# Nanobody design against a bacterial GCN5-related N-acetyltransferase

The nanobody covers a patch of this acetyltransferase where a strand near the N-terminus lies beside a helix. The patch mixes hydrophobic and charged side chains with exposed strand backbone.

Target sequence: MAIDIVIRDAEKKDLAAVIKIDADISIGVYGSVVDKKAYWQEIFDYYVLREKDKRVFLVAEEGGEVAGFIVGEARAWEFGSPLCGWVFAVEVSPARRTHGVGQMLFKAICDKLRQTGVSTIRTMVETDNKVTLSFYRSQGMRTGKHIELEMQI

Starting nanobody: QVQLVESGGGLVQAGGSLRLACIASGRTSDIFVTAWFRQAPGKEREFVAAIYLASGNTYYGESVKGRFTISRDNAKNTVYLQMNRLKPEDTAVYFCAASDKYLTNTSREKYYSFWGQGTQVTVSS

Structure prediction before any mutation:
């Protein structure tokens, strides 16, 4: 039995579902409380509610319900090279992960980012996040040539 | 806003060929996929073919597979339907449709937001 999946631009009304999906994924995290509502409101302000020039926020609908989302943008990356597509986040409701939602979201954002003129897609994955890493590898991504460095300022 | 205009319809003998064109204007960068549907008198609208504009991936209804070819010319904002070995049962009004959504099932007309007015194809025996 095939279930139709429809990928579209995120809208203001999708915020509650995005927050819920992220909360469901974070079940069991201990040690600190992060204001996820404020966080996702800020992300929506930047990627959904501003003029959409090179920013992309897509949601997947399955049976009329939001089942997942993906966020990205065309941006500078390597100094002296063309802009690249940057995939910032991908999340799929745990109840729907076997329905191919993540793959469809990735294909759709690649199409959207390609339309901005980029030909390379990049992302970052936390070193212990094997699930997300496995997902990106299954889509054809491989380890690049750059190392992430950070410092508190 | 996207507008679609079909052309290329007409009368043709069975076994012949026709090439339909669908020219898009307006916010054409919003389109993921363009499709052809057809409707014979007294029948429900039937999926014919679809093409994803960025990748070029194509999909066909079973009744036309092997005989029809969908293609695109993105520089001209045009999608074509080449119809070969036409049969009387191909007689219908052919509609161009476009979607600003990425779809798992390109054959469902309800996911297409933009529609042309249609062009008549008549295949005589």
């Amino acid at each position: 039995m095939a279930i139709d999946i429809v990928i579209r631009d995120a809208e203001k009304k999708d915020l509650a579902a995005v927050i819920k999906i992220d909360a469901d994924i974070s079940i069991g995290v201990y040690g600190s409380v992060v204001d996820k509502k404020a966080y996702w409101q800020e992300i929506f302000d930047y990627y959904v509610l501003r003029e959409k020039d090179k920013r992309v926020f897509l949601v997947a609908e399955e049976g009329g319900e939001v089942a997942g989302f993906i966020v990205g943008e065309a941006r500078a990356w390597e100094f002296g090279s063309p802009l690249c597509g940057w995939v910032f986040a991908v999340e799929v409701s745990p109840a729907r992960r076997t329905h191919g939602v993540g793959q469809m979201l990735f294909k759709a954002i690649c199409d959207k980012l390609r339309q901005t003129g980029v030909s390379t897609i990049r992302t970052m994955v936390e070193t212990d996040n094997k699930v997300t890493l496995s997902f990106y590898r299954s889509q054809g991504m491989r380890t690049g040539k750059h190392i992430e460095l950070e410092m508190q300022i | 806003q996207v507008q679609l205009v079909e052309s290329g319809g007409g009368l043709v003998q069975a076994g012949g060929s026709l090439r339909l064109a669908c020219i898009a204007s307006g916010r054409t960068s919003d389109i993921f996929v363009t499709a052809w549907f057809r409707q014979a008198p007294g029948k429900e609208r039937e999926f014919v073919a679809a093409i994803y504009l960025a990748s070029g991936n194509t999909y066909y209804g079973e009744s036309v597979k092997g005989r029809f070819t969908i293609s695109r010319d993105n520089a001209k904002n045009t999608v074509y339907l080449q119809m070969n070995r036409l049969k009387p049962e191909d007689t219908a009004v052919y509609f161009c449709a476009a979607s600003d959504k990425y779809l798992t099932n390109t054959s469902r007309e309800k996911y297409y937001s933009f529609w042309g007015q249609g062009t008549q194809v008549t295949v005589s025996s």

CDR3 runs along the target's D4 to I7 and reaches the helix spanning M104 to Q115, which CDR1 and CDR2 also meet. Numbering is sequential along each chain rather than by an antibody scheme, and every edit is to the binder. Nothing here is measured: all structures and effects on binding come from a model.

## Step 1: A54D + Y102W + T104K + R108H

Binder A54 rests on target D111, and binder R108 forms a salt bridge with target D4. Y102 and T104 pair backbones with the target's I7 and I5, and both pack on its M104.

Predicted binding is greatly reduced, and the starting design remains the running best. The variant has no reliable pose. An acid beside target D111 and a weakened salt bridge are plausible causes, but neither is isolated.

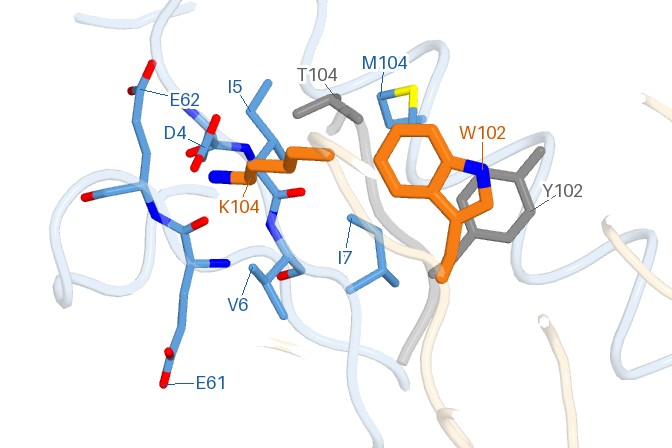
Y102W and T104K laid onto the earlier pose near target I5, I7 and M104, with old side chains gray, new ones orange and target residues blue. These views use one predicted model apiece and draw its polar contacts as dashes; the text counts only contacts that most of the models share.

## Step 2: S29Y + L103S + N105G + Y111H

Binder S29 grazes target Q115, and N105 grazes target D4. L103 and Y111 pack on the target's V6, with Y111 also hydrogen bonding to its D4.

The modelled interface deteriorates sharply, and the set is dropped. No placement is dependable, perhaps because smaller, more polar side chains leave target V6 poorly covered.

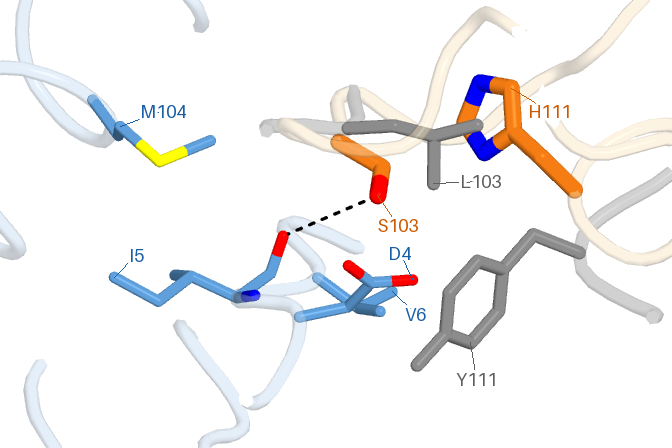
L103S and Y111H beside target D4, I5 and V6.

## Step 3: F32Y + A54S + K101E + T104F

Binder F32 lies on the target's D111 and K112, A54 on its D111, and K101 on its V6. T104 hydrogen bonds to the backbone of target I5.

This variant is far less likely to bind, by the model, and is discarded. Its pose is uncertain. A bulky ring at 104 might obstruct the backbone pairing, though any of the edits could contribute.

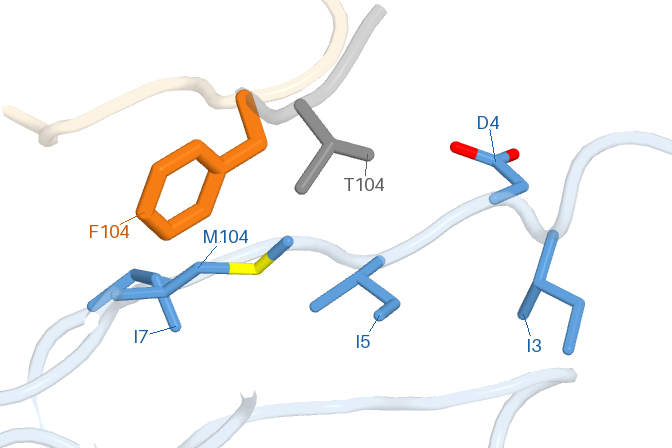
T104F near target I3, I5, I7 and M104.

## Step 4: V33L

Binder V33, in CDR1, makes no consistent contact with the target.

The edit is expected to hurt and is not kept. The model cannot place this variant with confidence, and the contacts do not explain why.

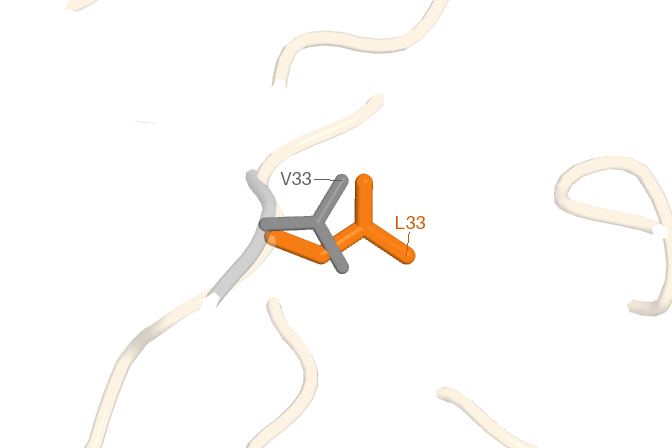
V33L, with no target residue near enough to draw.

## Step 5: I31T

Binder I31 only brushes target Q115.

Predicted binding is essentially unchanged, so the starting design stays. Threonine brushes the same residue, suggesting that isoleucine's extra hydrophobicity adds little here.

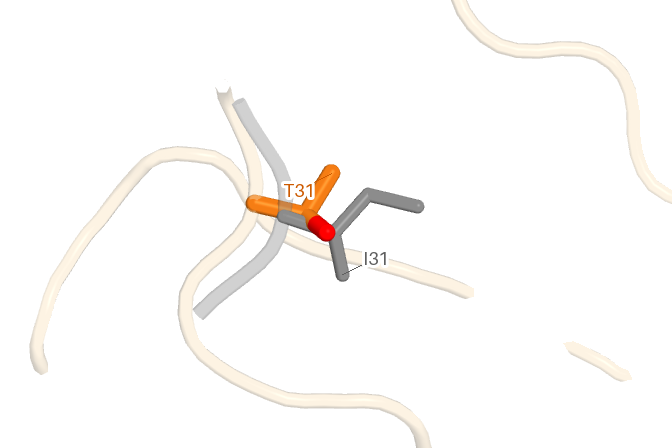
I31T, with no target residue near enough to draw.

## Step 6: F32Y + Y102Q + N105S + Y111R

Binder F32 packs on the target helix, while Y102 spans the target's I7, M104, K107 and A108. N105 skims target D4, and Y111 hydrogen bonds to it.

Together these edits are predicted to diminish binding greatly, and none is kept. No trustworthy pose emerges. Replacing both tyrosine rings with flexible polar chains may remove too much packing.

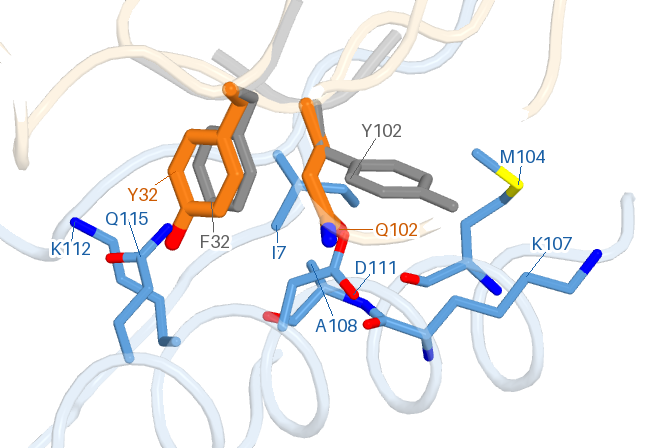
Y102Q and F32Y laid onto the earlier pose near target I7, M104, A108, D111 and K112.

## Step 7: S29R + I31L + L53P + D100E

Binder S29 and I31 lightly touch target Q115. L53 and D100 have no regular partner on the target.

The modelled interface improves, and this variant becomes the running best. L31 makes a backbone hydrogen bond to target Q115, and the unedited F32 gains packing on target L58. R29 grazes the target's K112, Q115 and T116, E100 grazes its I7, and P53 stays out of contact. CDR1 may sit more snugly, but no single edit can take the credit.

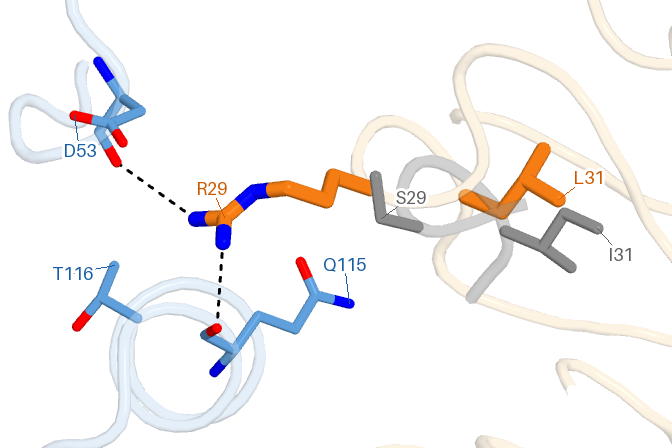
S29R and I31L near target D53, Q115 and T116.

## Step 8: Y102D

Binder Y102 pairs its backbone with target I7 and packs between the strand and the helix.

Binding is expected to suffer badly, so tyrosine stays. With aspartate, the model finds no convincing pose. A short acid probably cannot cover the target's hydrophobic I7, M104 and A108, and its charge may be repelled by target D111.

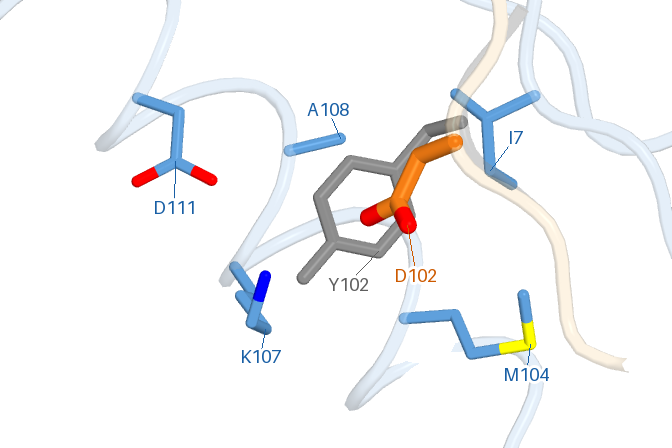
Y102D among target I7, M104, K107, A108 and D111.

## Step 9: V33L

Binder V33 still has no steady target partner, but the running best now carries the edits from step 7.

The variant is more likely to bind, by the model, and becomes the running best. L33 makes no steady contact either, so any benefit is presumably indirect, perhaps through support of the neighbouring F32. The contrast with step 4 suggests that the effect depends on the surrounding sequence.

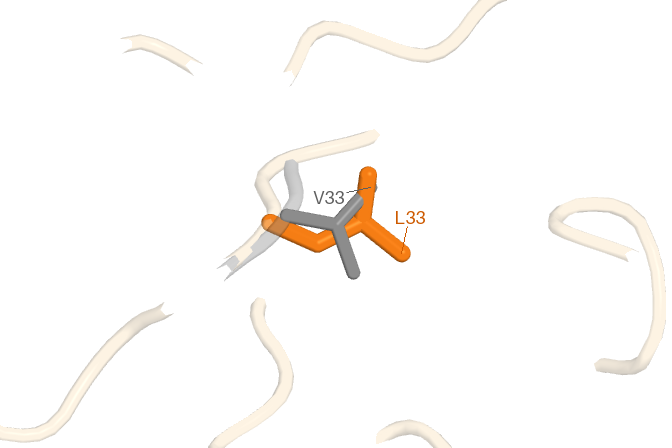
V33L, with no target residue close enough to show.

## Step 10: D30R + F32L + Y102P + Y111R

Binder D30 sits near the like-charged target D9. F32 now packs on the target's L58, A108, D111 and K112, Y102 pairs with its I7, and Y111 covers its D4 and V6.

Predicted binding falls steeply, and the set is rejected. The pose is unresolved. Proline has no backbone NH for strand pairing, and the loss of aromatic rings may outweigh any relief of charge repulsion.

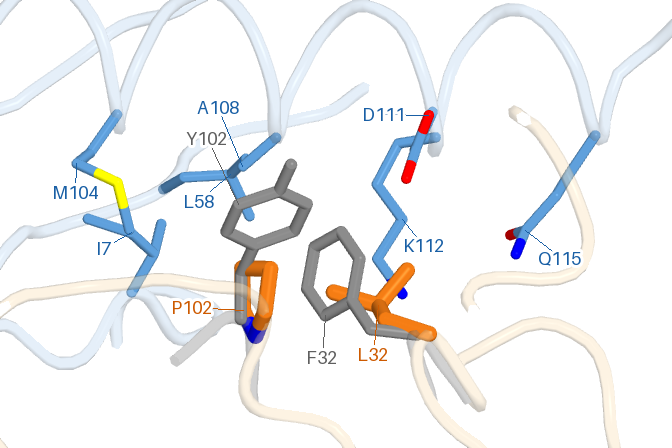
Y102P and F32L laid onto the earlier pose near target I7, L58, M104, A108 and K112.

## Step 11: S55E

Binder S55, in CDR2, makes glancing contact with the target's D111 and R114.

The modelled interface deteriorates, so serine is retained. Glutamate lands close to target D111, and repulsion between the two acids is the likely cost, despite the basic residues nearby.

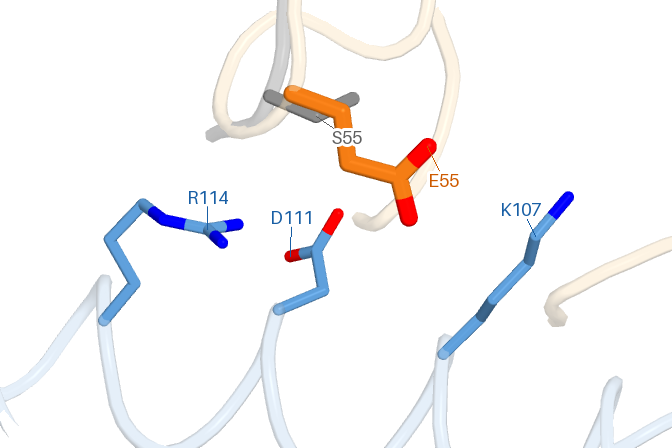
S55E near target K107, D111 and R114.

## Step 12: F32D + S55K + L103P + R108K

Binder F32 packs on target L58 and the helix, which S55 skims. L103 rests on target V6, and R108 forms the salt bridge to target D4.

The combination is expected to hurt severely and is set aside. No pose can be trusted. Aspartate puts charge on a partly hydrophobic patch, and proline may distort the paired stretch of CDR3, but their effects cannot be separated.

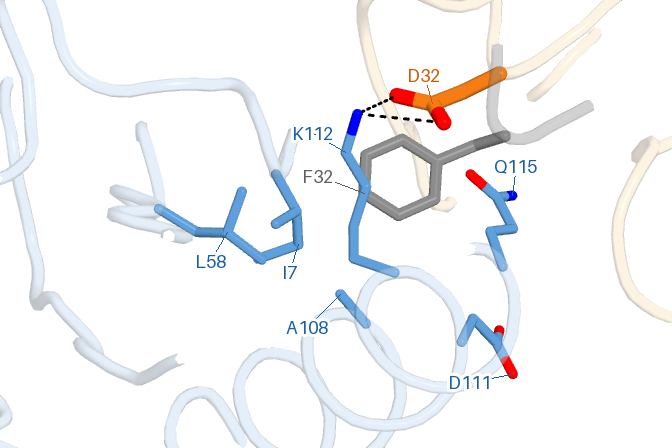
F32D near target L58, A108, D111 and K112.

## Step 13: F32H

Binder F32 contacts the target's L58, A108, D111 and K112.

This edit alone makes the design far less likely to bind, by the model, and phenylalanine stays. The variant has no dependable placement. Histidine is also aromatic, so the patch seems to need a larger, less polar ring.

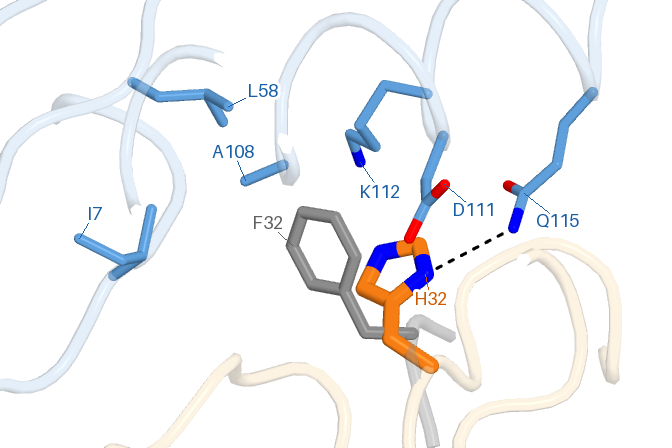
F32H near target L58, A108, D111 and K112.

## Step 14: Y102H

Binder Y102 packs on the target's I7, M104, K107 and A108.

Predicted binding is reduced, and the running best stands. Histidine keeps the backbone pairing and most of the packing, and adds a hydrogen bond to target D111, but loses target M104. The new bond apparently fails to repay that hydrophobic contact.

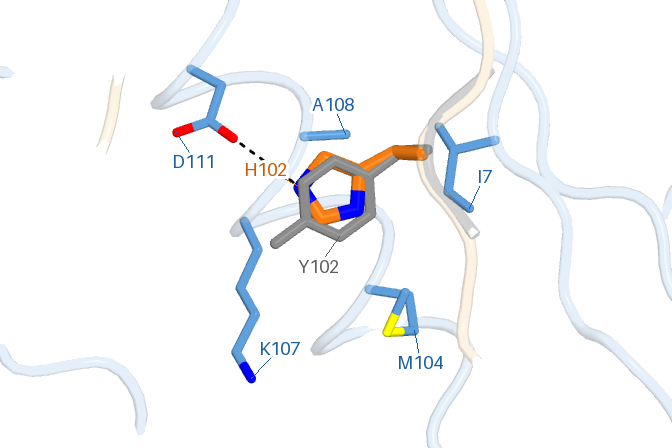
Y102H among target I7, M104, K107, A108 and D111.

## Step 15: L31Q

Binder L31 hydrogen bonds through its backbone to target Q115.

The edit is predicted to diminish binding sharply and is discarded. The pose becomes uncertain. Glutamine could make the same backbone bond, so the contacts give no explanation; leucine may help shape the loop.

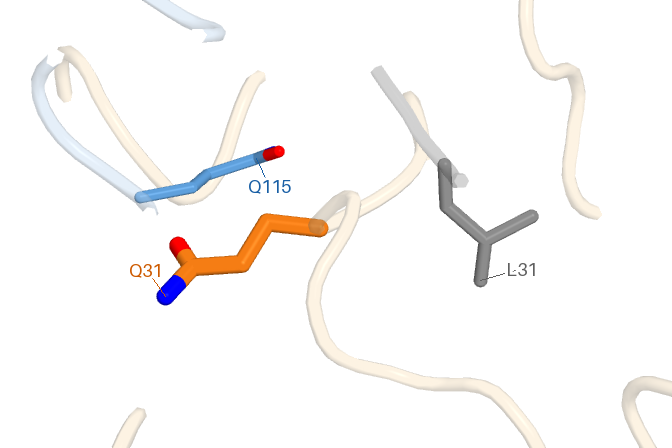
L31Q laid onto the earlier pose beside target Q115.

## Step 16: T104S

Binder T104 hydrogen bonds to the backbone of target I5 and packs on the target's I5 and M104.

The edit is predicted to boost binding and joins the running best. Serine keeps all these contacts, so they do not account for the gain. Dropping a methyl group while keeping the hydroxyl may ease the fit against the strand.

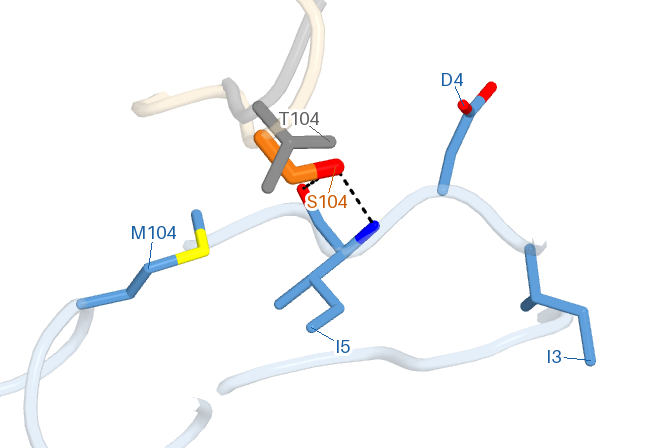
T104S beside target I3, D4, I5 and M104.

## Step 17: S55R + K101S + Y102F + Y111S

Binder S55 grazes the target helix. K101 and Y111 pack on target V6, Y111 also bonds to target D4, and Y102 bridges strand and helix.

The modelled interface deteriorates markedly, leaving the running best as it was. No reliable pose is found. The two serines may uncover target V6, so the conservative Y102F cannot be judged separately.

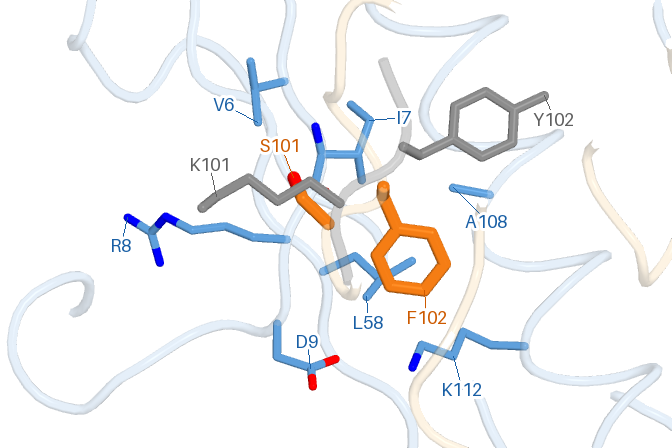
Y102F and K101S laid onto the earlier pose near target V6, I7, R8 and A108.

## The final design

The best design overall carries S29R + I31L + V33L + L53P + D100E + T104S. Its predicted binding is much improved over the start, and its interface is modelled with confidence.

Final sequence: QVQLVESGGGLVQAGGSLRLACIASGRTRDLFLTAWFRQAPGKEREFVAAIYPASGNTYYGESVKGRFTISRDNAKNTVYLQMNRLKPEDTAVYFCAASEKYLSNTSREKYYSFWGQGTQVTVSS

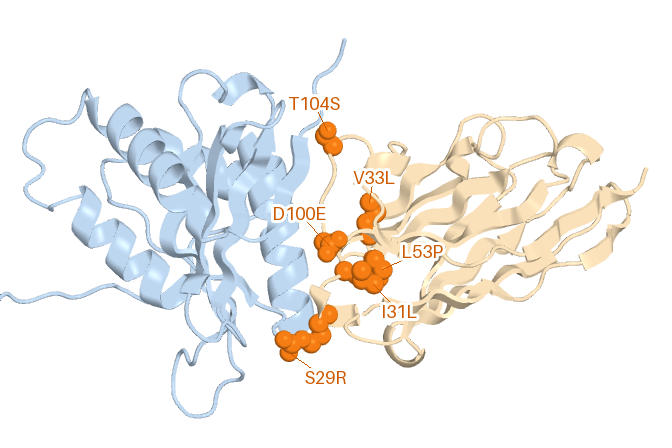
The final complex, with the target pale blue, the binder pale orange and side chains that differ from the start as orange spheres.

## What this target wants from a binder

The predictions favor a CDR3 that pairs backbones with the target's I5 and I7. Binder position 104 does best with a small hydroxyl side chain, and 102 with a tyrosine that reaches target M104. In CDR1, the model favors phenylalanine at 32 against target L58 and the helix, leucine over glutamine at 31, and leucine at 33 once the step 7 edits are present.

Binder K101, L103 and Y111 cover target V6, R108 and Y111 engage target D4, and A54 rests on the helix. These look worth keeping, although they are only ever edited in groups.

The predictions argue against smaller, polar replacements for the rings at 32 and 102, and against acids near target D111. Proline or added bulk in the paired stretch of CDR3 also looks risky, on weaker evidence from combined edits.